Side-chain replacements in a minibinder designed against Treponema Cmr5

Target, the type III-B CRISPR module-associated protein Cmr5 from Treponema: MQNTQTIQQQRAAFALDQLSNLNHGKIDKELAQFIIGVPNMVLSNGIGQTFAFLLAKEKDKMGTVFTIMKTWLQKQMPENFGQSNKNSGDIEFLQWFNKIDQSDYLRAQHECLKLLEWLKRYARALCTD

Starting binder, 69 residues: QMLKSEEEMKEIAKNMTYDQLEMKYKHYQWMLDYAYENGDEDDEQSKEVKEKLKMHLKVFEKALEEKKN

Predicted complex (target, then binder):
């Protein structure tokens, strides 16, 4: 099937699908507040450091945000972040932010911030408390 | 990239080419616009981010002007 959706429609659909598959479609307040704060982390610390912070949270429910954003970047920027049906390692993914050129780094940061608009909106909408 | 102090940004900008400065300036401007559109007005972290972005833009704006001449 040809992709006829706008990029914003694709971001919204992906964000809703990912969040709806968590905990039977319910987002607790702690996770929602965490998601709402991620854009400021990216703006303040940059996308590479934000991904590193998110990976350190992998044991907690907050680690899901790492996977959501990584998956999206791999779909949108496969030439930079490894395209395949197979998952690349999480450490390898982080290392690409240390190696890619500045323009691609900033494109990745921009795209993550655009996705985070929708993640934030849907986290609020799906929050059970 | 992490937002930095004014003195650190001045040193970084001094070592950039015009094209690098222009690319970064455009992205800092985009980030500031994003912060205004998507941030909570009463949140202290959002206020700090906006202030740092404005400072980064001023540093890079001056550096671009200096390299133009």
């Amino acid at each position: 099937m040809q992709n006829t959706q706008t990029i914003q429609q694709q971001r919204a659909a992906f964000a809703l699908d990912q969040l709806s598959n968590l905990n039977h479609g319910k987002i607790d307040k702690e996770l929602a507040q965490f998601i709402i704060g991620v854009p400021n982390m990216v703006l303040s610390n940059g996308i590479g450091q934000t991904f590193a912070f998110l990976l350190a949270k992998e044991k907690d429910k907050m680690g899901t945000v790492f996977t959501i954003m990584k998956t999206w970047l791999q779909k949108q920027m496969p030439e930079n972040f490894g395209q395949s049906n197979k998952n690349s390692g999480d450490i390898e993914f982080l290392q690409w932010f240390n190696k890619i050129d500045q323009s691609d780094y900033l494109r990745a940061q921009h795209e993550c911030l655009k996705l985070l608009e929708w993640l934030k909106r849907y986290a609020r909408a799906l929050c059970t408390d | 990239q992490m937002l930095k102090s004014e003195e650190e940004m001045k040193e970084i900008a001094k070592n950039m080419t015009y094209d690098q400065l222009e690319m970064k300036y455009k992205h800092y401007q985009w980030m500031l616009d994003y912060a205004y559109e998507n941030g909570d007005e009463d949140d202290e972290q959002s206020k700090e981010v906006k202030e740092k972005l404005k400072m980064h833009l001023k540093v890079f704006e001056k550096a671009l002007e200096e390299k133009k001449n």

The site was mostly helical. One stretch of the target ran from Pro39 to Gly46, and another from Gln102 to Arg124. The binder's second helix lay across both, while its N-terminal loop and third helix met the first. All structures and effects on binding were computed, not measured. Replacements were made in the binder, and each variant was built from, and compared with, the best design so far.

Y34F+V49I changed Tyr34, which packed against target Pro39, Leu43, Leu113 and Glu117 and hydrogen-bonded to the Leu113 backbone, and Val49, which touched target Leu43. It was predicted to enhance affinity and was carried forward. Phe34 kept the packing without the hydrogen bond, and Ile49 also reached target Asn40, although binder Asp43 lost its bond there. Both side chains plausibly suited the nonpolar surface around Leu43.

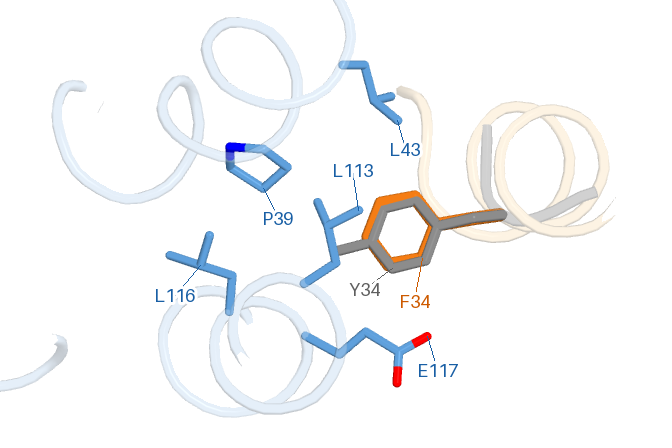
Y34F beside target Pro39, Leu43, Leu113 and Glu117, with the old side chain gray, the new one orange and target residues blue. These views use one predicted model apiece and draw its polar contacts as dashes; a bond that most other predictions lack is treated as absent in the text.

H27F+S46T replaced His27, which touched target Leu106 and His110 and hydrogen-bonded to Gln109, and Ser46, which bonded to target Asn40. With these replacements, the binder was predicted to bind far more loosely. Thr46 kept its bond, but Phe27 lost the Gln109 bond and the His110 contact, suggesting that this spot favored a polar ring.

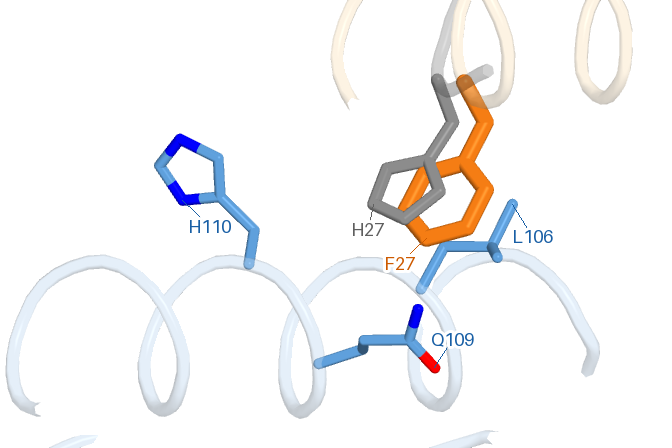
H27F with target Leu106, Gln109 and His110.

L3W+Q45R+S46I altered Leu3, which lay against target Leu43 and Ser44 with a backbone bond to the latter, Gln45, which grazed target Asn40, and Ser46, bonded to that asparagine. Modelled binding was far weaker, and no reliable pose emerged. Tryptophan may have been too bulky, and isoleucine had no hydroxyl to offer Asn40.

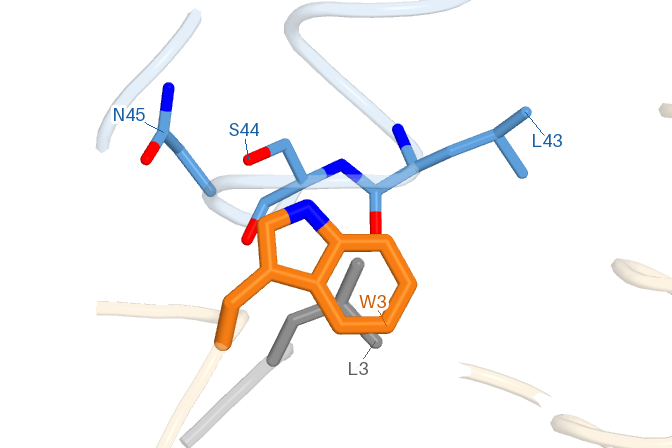
L3W laid onto the earlier design's pose, with target Leu43, Ser44 and Asn45.

K24Y+M31N+F34L replaced Lys24, against target Gln102, Met31, against target Leu43, and Phe34, between both stretches of the site. The predicted outcome was a large loss of binding. Tyr24 bonded to Gln102 and Asn31 still touched Leu43, but Leu34 reached only target Leu113 and Lys114, and binder His27 lost its hydrogen bond. Leucine seemed too small to bridge the site.

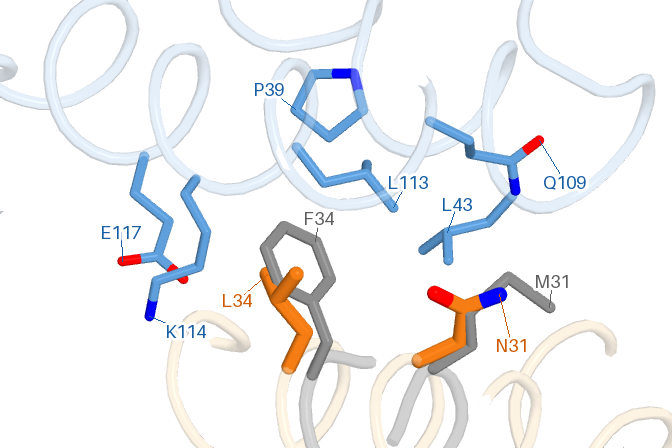
F34L and M31N with target Pro39, Leu43, Leu113 and Lys114.

M2Q+L3F+A35V changed Met2, against target Asn45, Leu3, against target Leu43 and Ser44, and Ala35, at the edge of Leu43. The prediction classed it as affinity-reducing. Gln2 lost the Asn45 packing, Phe3 kept its neighbors but lost the backbone bond, and Val35 still only grazed Leu43. The N-terminal loop had probably become less well seated.

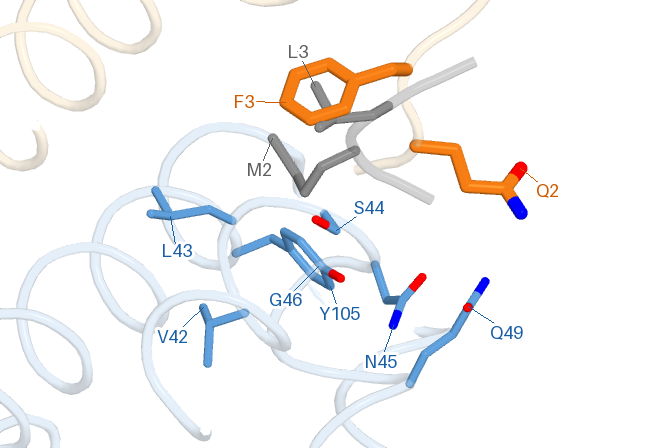
M2Q and L3F with target Leu43, Ser44 and Asn45.

L3Y+A35P+I49L altered three residues around target Leu43: Leu3 and Ile49 packed against it, and Ala35 brushed it. The resulting binder was expected to hold the target far more loosely, and could not be placed with confidence. Proline, lacking a backbone amide hydrogen, may have disrupted the second helix.

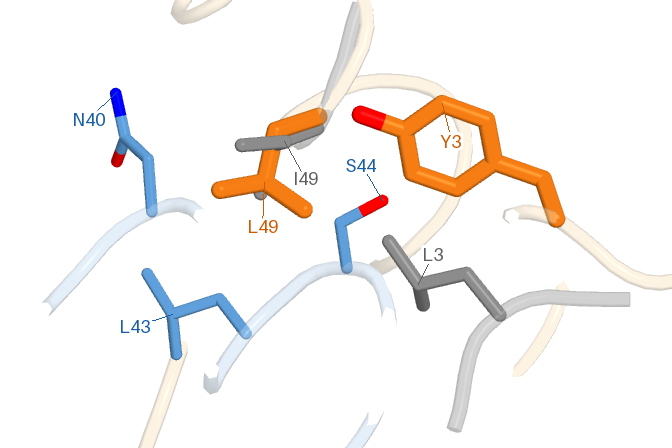
L3Y and I49L laid onto the earlier design's pose, with target Asn40, Leu43 and Ser44.

F34W+A35R+I49P replaced Phe34, Ala35 and Ile49, which also bordered target Leu43. In this variant, computed binding was much weaker, with no dependable pose. Two larger side chains could have crowded the interface, and proline could have distorted the third helix.

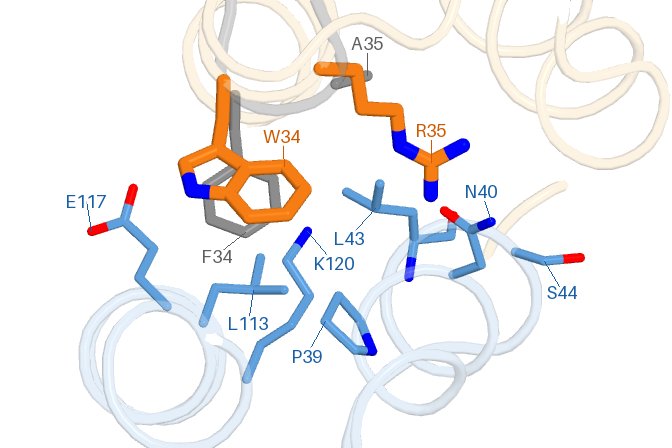
F34W and A35R laid onto the earlier design's pose, with target Pro39, Leu43, Leu113 and Glu117.

Q1L+Q45T changed two peripheral glutamines, Gln1 near target Ser44 and Asn45, and Gln45 near target Asn40. The modelled outcome was a loss of binding. Yet Leu1 now packed against target Leu106 and Thr45 against Asn40, so the contacts did not explain the result.

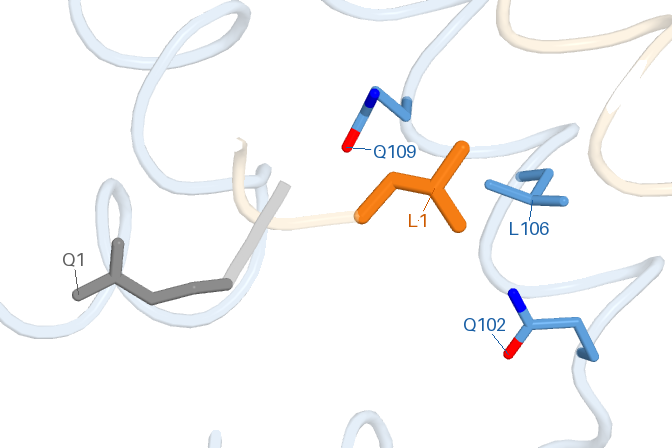
Q1L with target Gln102, Leu106 and Gln109, the old binder laid onto the new pose.

F34V+Q45G+S46D altered the central Phe34, against target Pro39, Leu43, Leu113 and Glu117, along with Gln45 and Ser46 beside target Asn40. It was predicted to reduce affinity sharply, and its placement was uncertain. Valine probably left the ring's space unfilled, while glycine tends to destabilize helices.

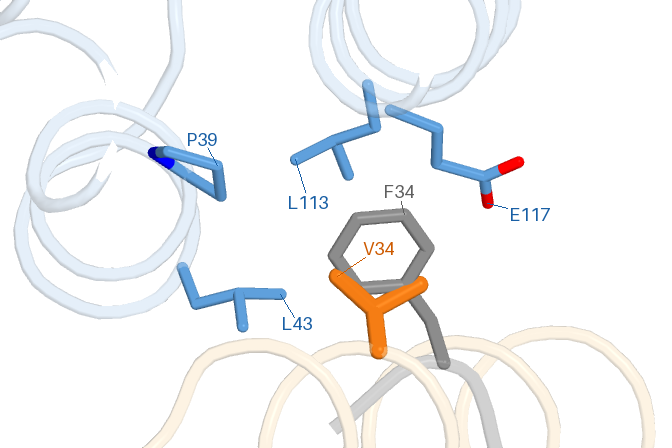
F34V with target Pro39, Leu43, Leu113 and Glu117.

L3I+Q45R+S46K replaced Leu3, on target Leu43 and Ser44, and the Gln45 and Ser46 pair facing target Asn40. Once these were introduced, the binder was predicted to bind far less tightly, without a trustworthy pose. A long, charged lysine may have fitted poorly where serine had made a short-range hydrogen bond.

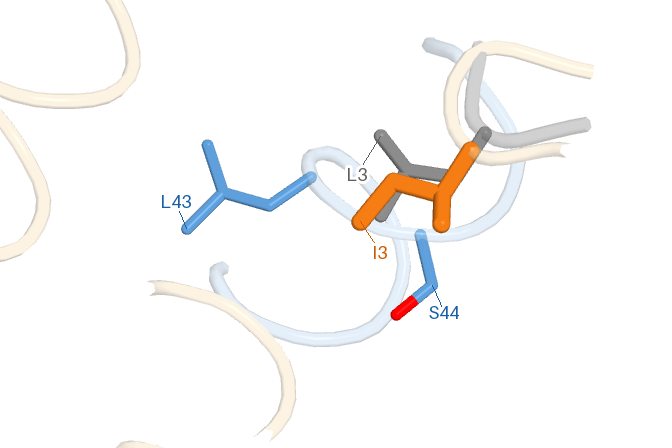
L3I with target Leu43 and Ser44.

L3V+M23S+H27F changed Leu3, on target Leu43 and Ser44, Met23, on target Gln102, Ser103 and Leu106, and His27, bonded to target Gln109. The computed association was far weaker, and the binding geometry was unresolved. Two shortened side chains and the removal of histidine's polar atoms probably weakened several anchors at once.

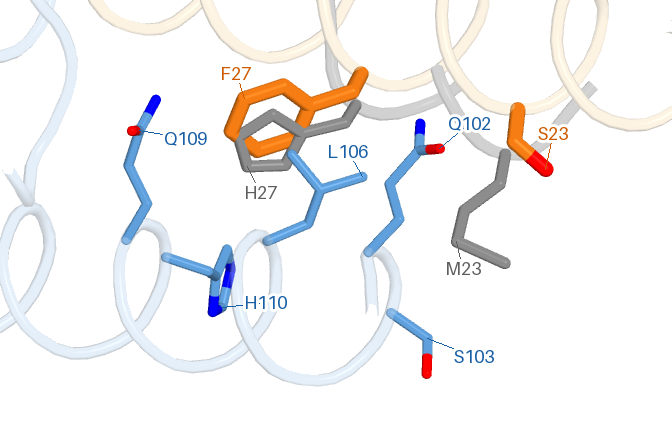
H27F and M23S with target Gln102, Ser103, Leu106, Gln109 and His110.

Q1S+M2F+G39N altered Gln1, which brushed target Ser44 and Asn45, Met2, which packed against Asn45, and Gly39, which grazed target Lys120. The predicted outcome was a gain in binding, and all three replacements were retained. Phe2 packed against target Asn45 and Gly46 and made a backbone bond to Ser44. Ser1 stayed peripheral and Asn39 made no lasting contact, but binder Asp40 now reached target Arg124. Better seating of either loop could have accounted for the gain.

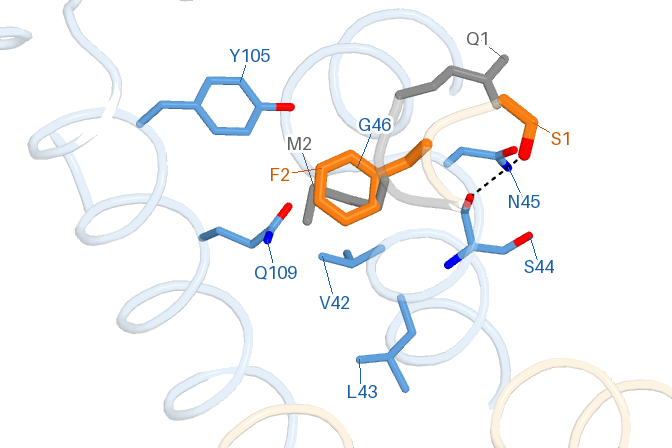
M2F and Q1S with target Ser44, Asn45, Gly46 and Tyr105.

F2Y+F34L replaced two rings, Phe2 on target Asn45 and Gly46, and Phe34 among target Pro39, Leu43, Leu113 and Glu117. It was classed as strongly affinity-reducing in the prediction, which gave no reliable pose. Leu34 was again a suspect, leaving the effect of the added hydroxyl at position 2 unknown.

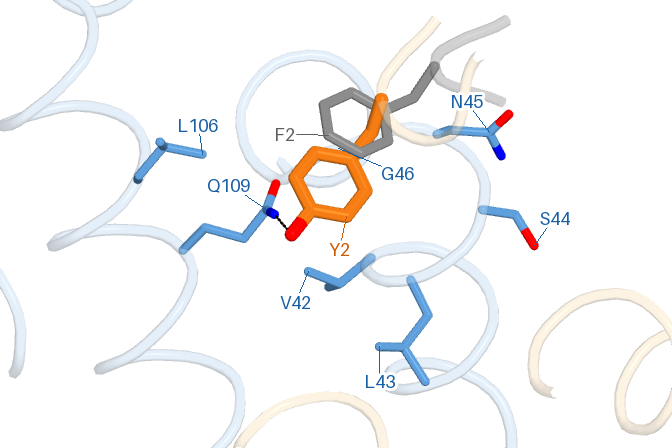
F2Y with target Ser44, Asn45, Gly46 and Gln109.

K24E+F34L reversed the charge of Lys24, which touched target Gln102, and shortened Phe34, which spanned target Leu43 and Leu113. The binder was then expected to bind far more loosely, and its position was uncertain. The recurrence of Leu34 with different partners pointed to the missing ring, without isolating it.

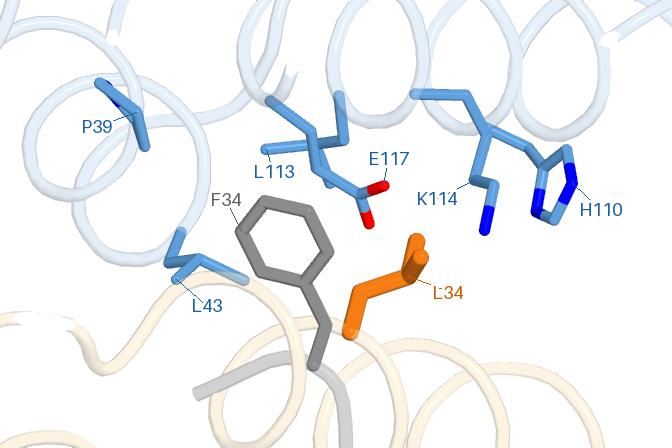
F34L with target Pro39, Leu43, Leu113 and Glu117.

M23F+M31V+F34M changed Met23, on target Gln102, Ser103 and Leu106, and Met31 and Phe34, which shared target Leu43. Modelled binding was much weaker, with no convincing pose. Valine may have fallen short of Leu43, and flexible methionine may have been a poor substitute for a flat ring.

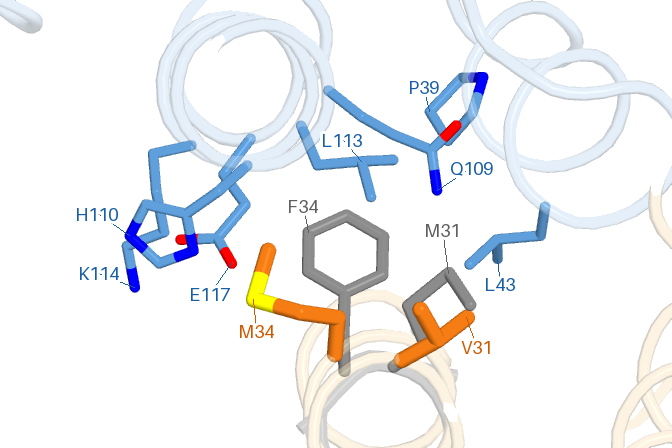
F34M and M31V with target Pro39, Leu43, Leu113 and Glu117.

S1Q+F2M+F34Y restored the starting residues in place of Ser1 and Phe2, beside target Ser44 and Asn45, and Phe34, against target Leu43 and Leu113. The computed outcome was a loss of binding. Tyr34 regained its bond to the Leu113 backbone, but Met2 lacked the Ser44 bond and the target Gly46 contact. The recovered hydrogen bond apparently did not offset the other changes.

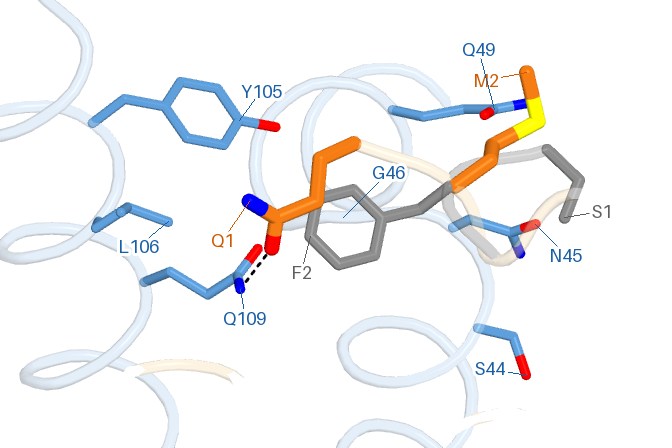
F2M and S1Q with target Ser44, Asn45 and Gly46.

Q20E+M23E+K24L altered three residues around target Gln102. Gln20 bonded to it through the backbone, Lys24 packed against it, and Met23 touched it along with target Ser103 and Leu106. The variant was predicted to enhance affinity and became the best design so far. Glu20 kept the backbone bond, Glu23 hydrogen-bonded to Gln102 and Ser103 while still touching Leu106, and Leu24 added packing against Leu106. The combination seemed to match a patch where polar groups adjoined a leucine.

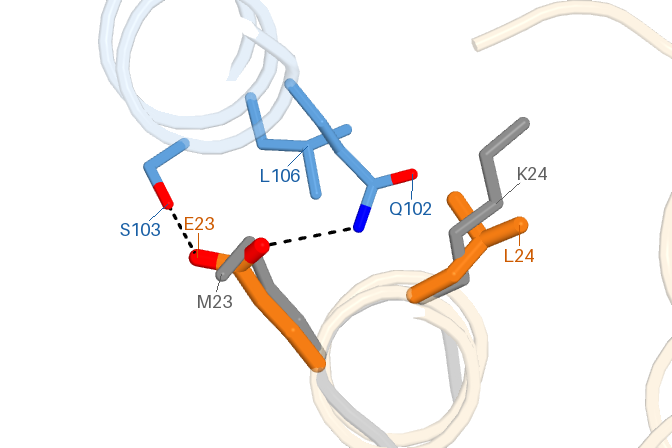
M23E and K24L with target Gln102, Ser103 and Leu106.

K4V+A13V+N15K changed Lys4 in the N-terminal loop and Ala13 and Asn15 in the first helix, none in steady contact with the target. The binder was predicted to bind about as before, and the replacements were not kept. The new residues also stayed clear of the target, which probably explained the lack of effect, although binder Leu24 lost contact with target Gln102.

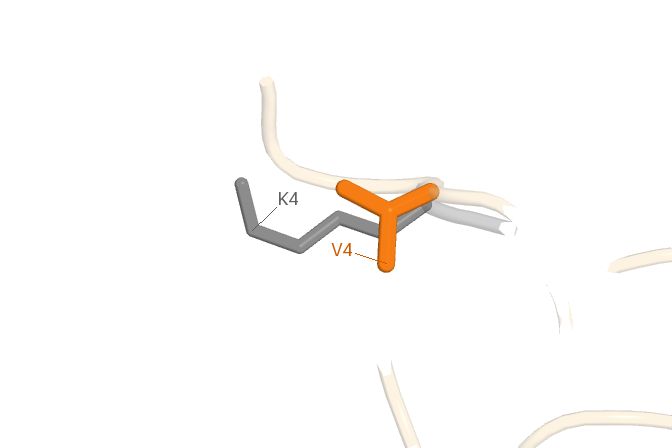
K4V, with no target residue close enough to be drawn.

A35V+L53I replaced Ala35, which brushed target Leu43, and Leu53, which had no steady target contact. Computed binding was about as strong as in the best design so far, which was retained. Val35 packed against Leu43 and binder Gln45 bonded to target Asn40, but binder Asp40 lost its salt bridge to target Arg124. These changes may have cancelled out.

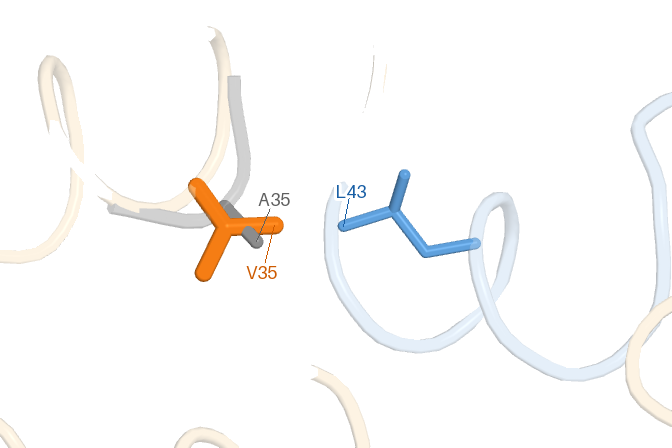
A35V with target Leu43.

The best design overall combined Y34F+V49I, Q1S+M2F+G39N and Q20E+M23E+K24L. It had a confidently modelled interface and was predicted to bind far better than the starting design.

Final binder: SFLKSEEEMKEIAKNMTYDELEELYKHYQWMLDFAYENNDEDDEQSKEIKEKLKMHLKVFEKALEEKKN

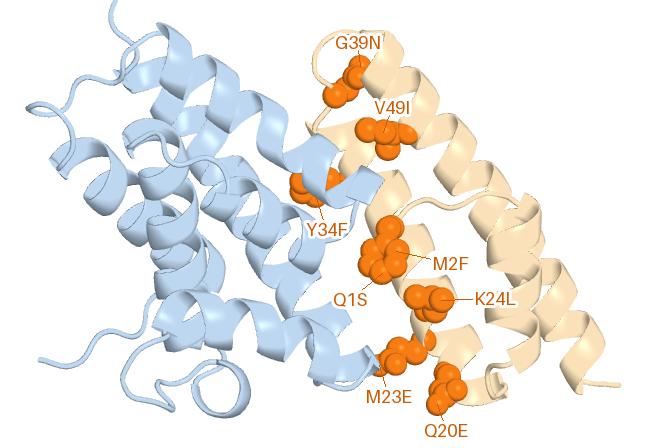
The final complex, with the target pale blue, the binder pale orange and side chains that differ from the start as orange spheres.

The predictions favored a nonpolar center, with binder Phe34 bridging target Pro39, Leu43 and Leu113, binder Leu3, Met31 and Ile49 surrounding Leu43, and binder Trp30 lying against target His110, Leu113 and Lys114. Phe2 covered the target's Asn45 and Gly46, and Leu24 its Leu106. Around this center they favored matched polar groups: binder Glu23 for target Gln102 and Ser103, binder His27 for target Gln109, binder Ser46 for target Asn40, and binder Asp40 for target Lys120 and Arg124.

The predictions disfavored every variant that replaced binder Leu3, His27, Met31 or Ser46, put a non-aromatic residue or tryptophan at position 34, or introduced a helical proline. Because replacements always came in groups, these preferences were inferences rather than isolated effects.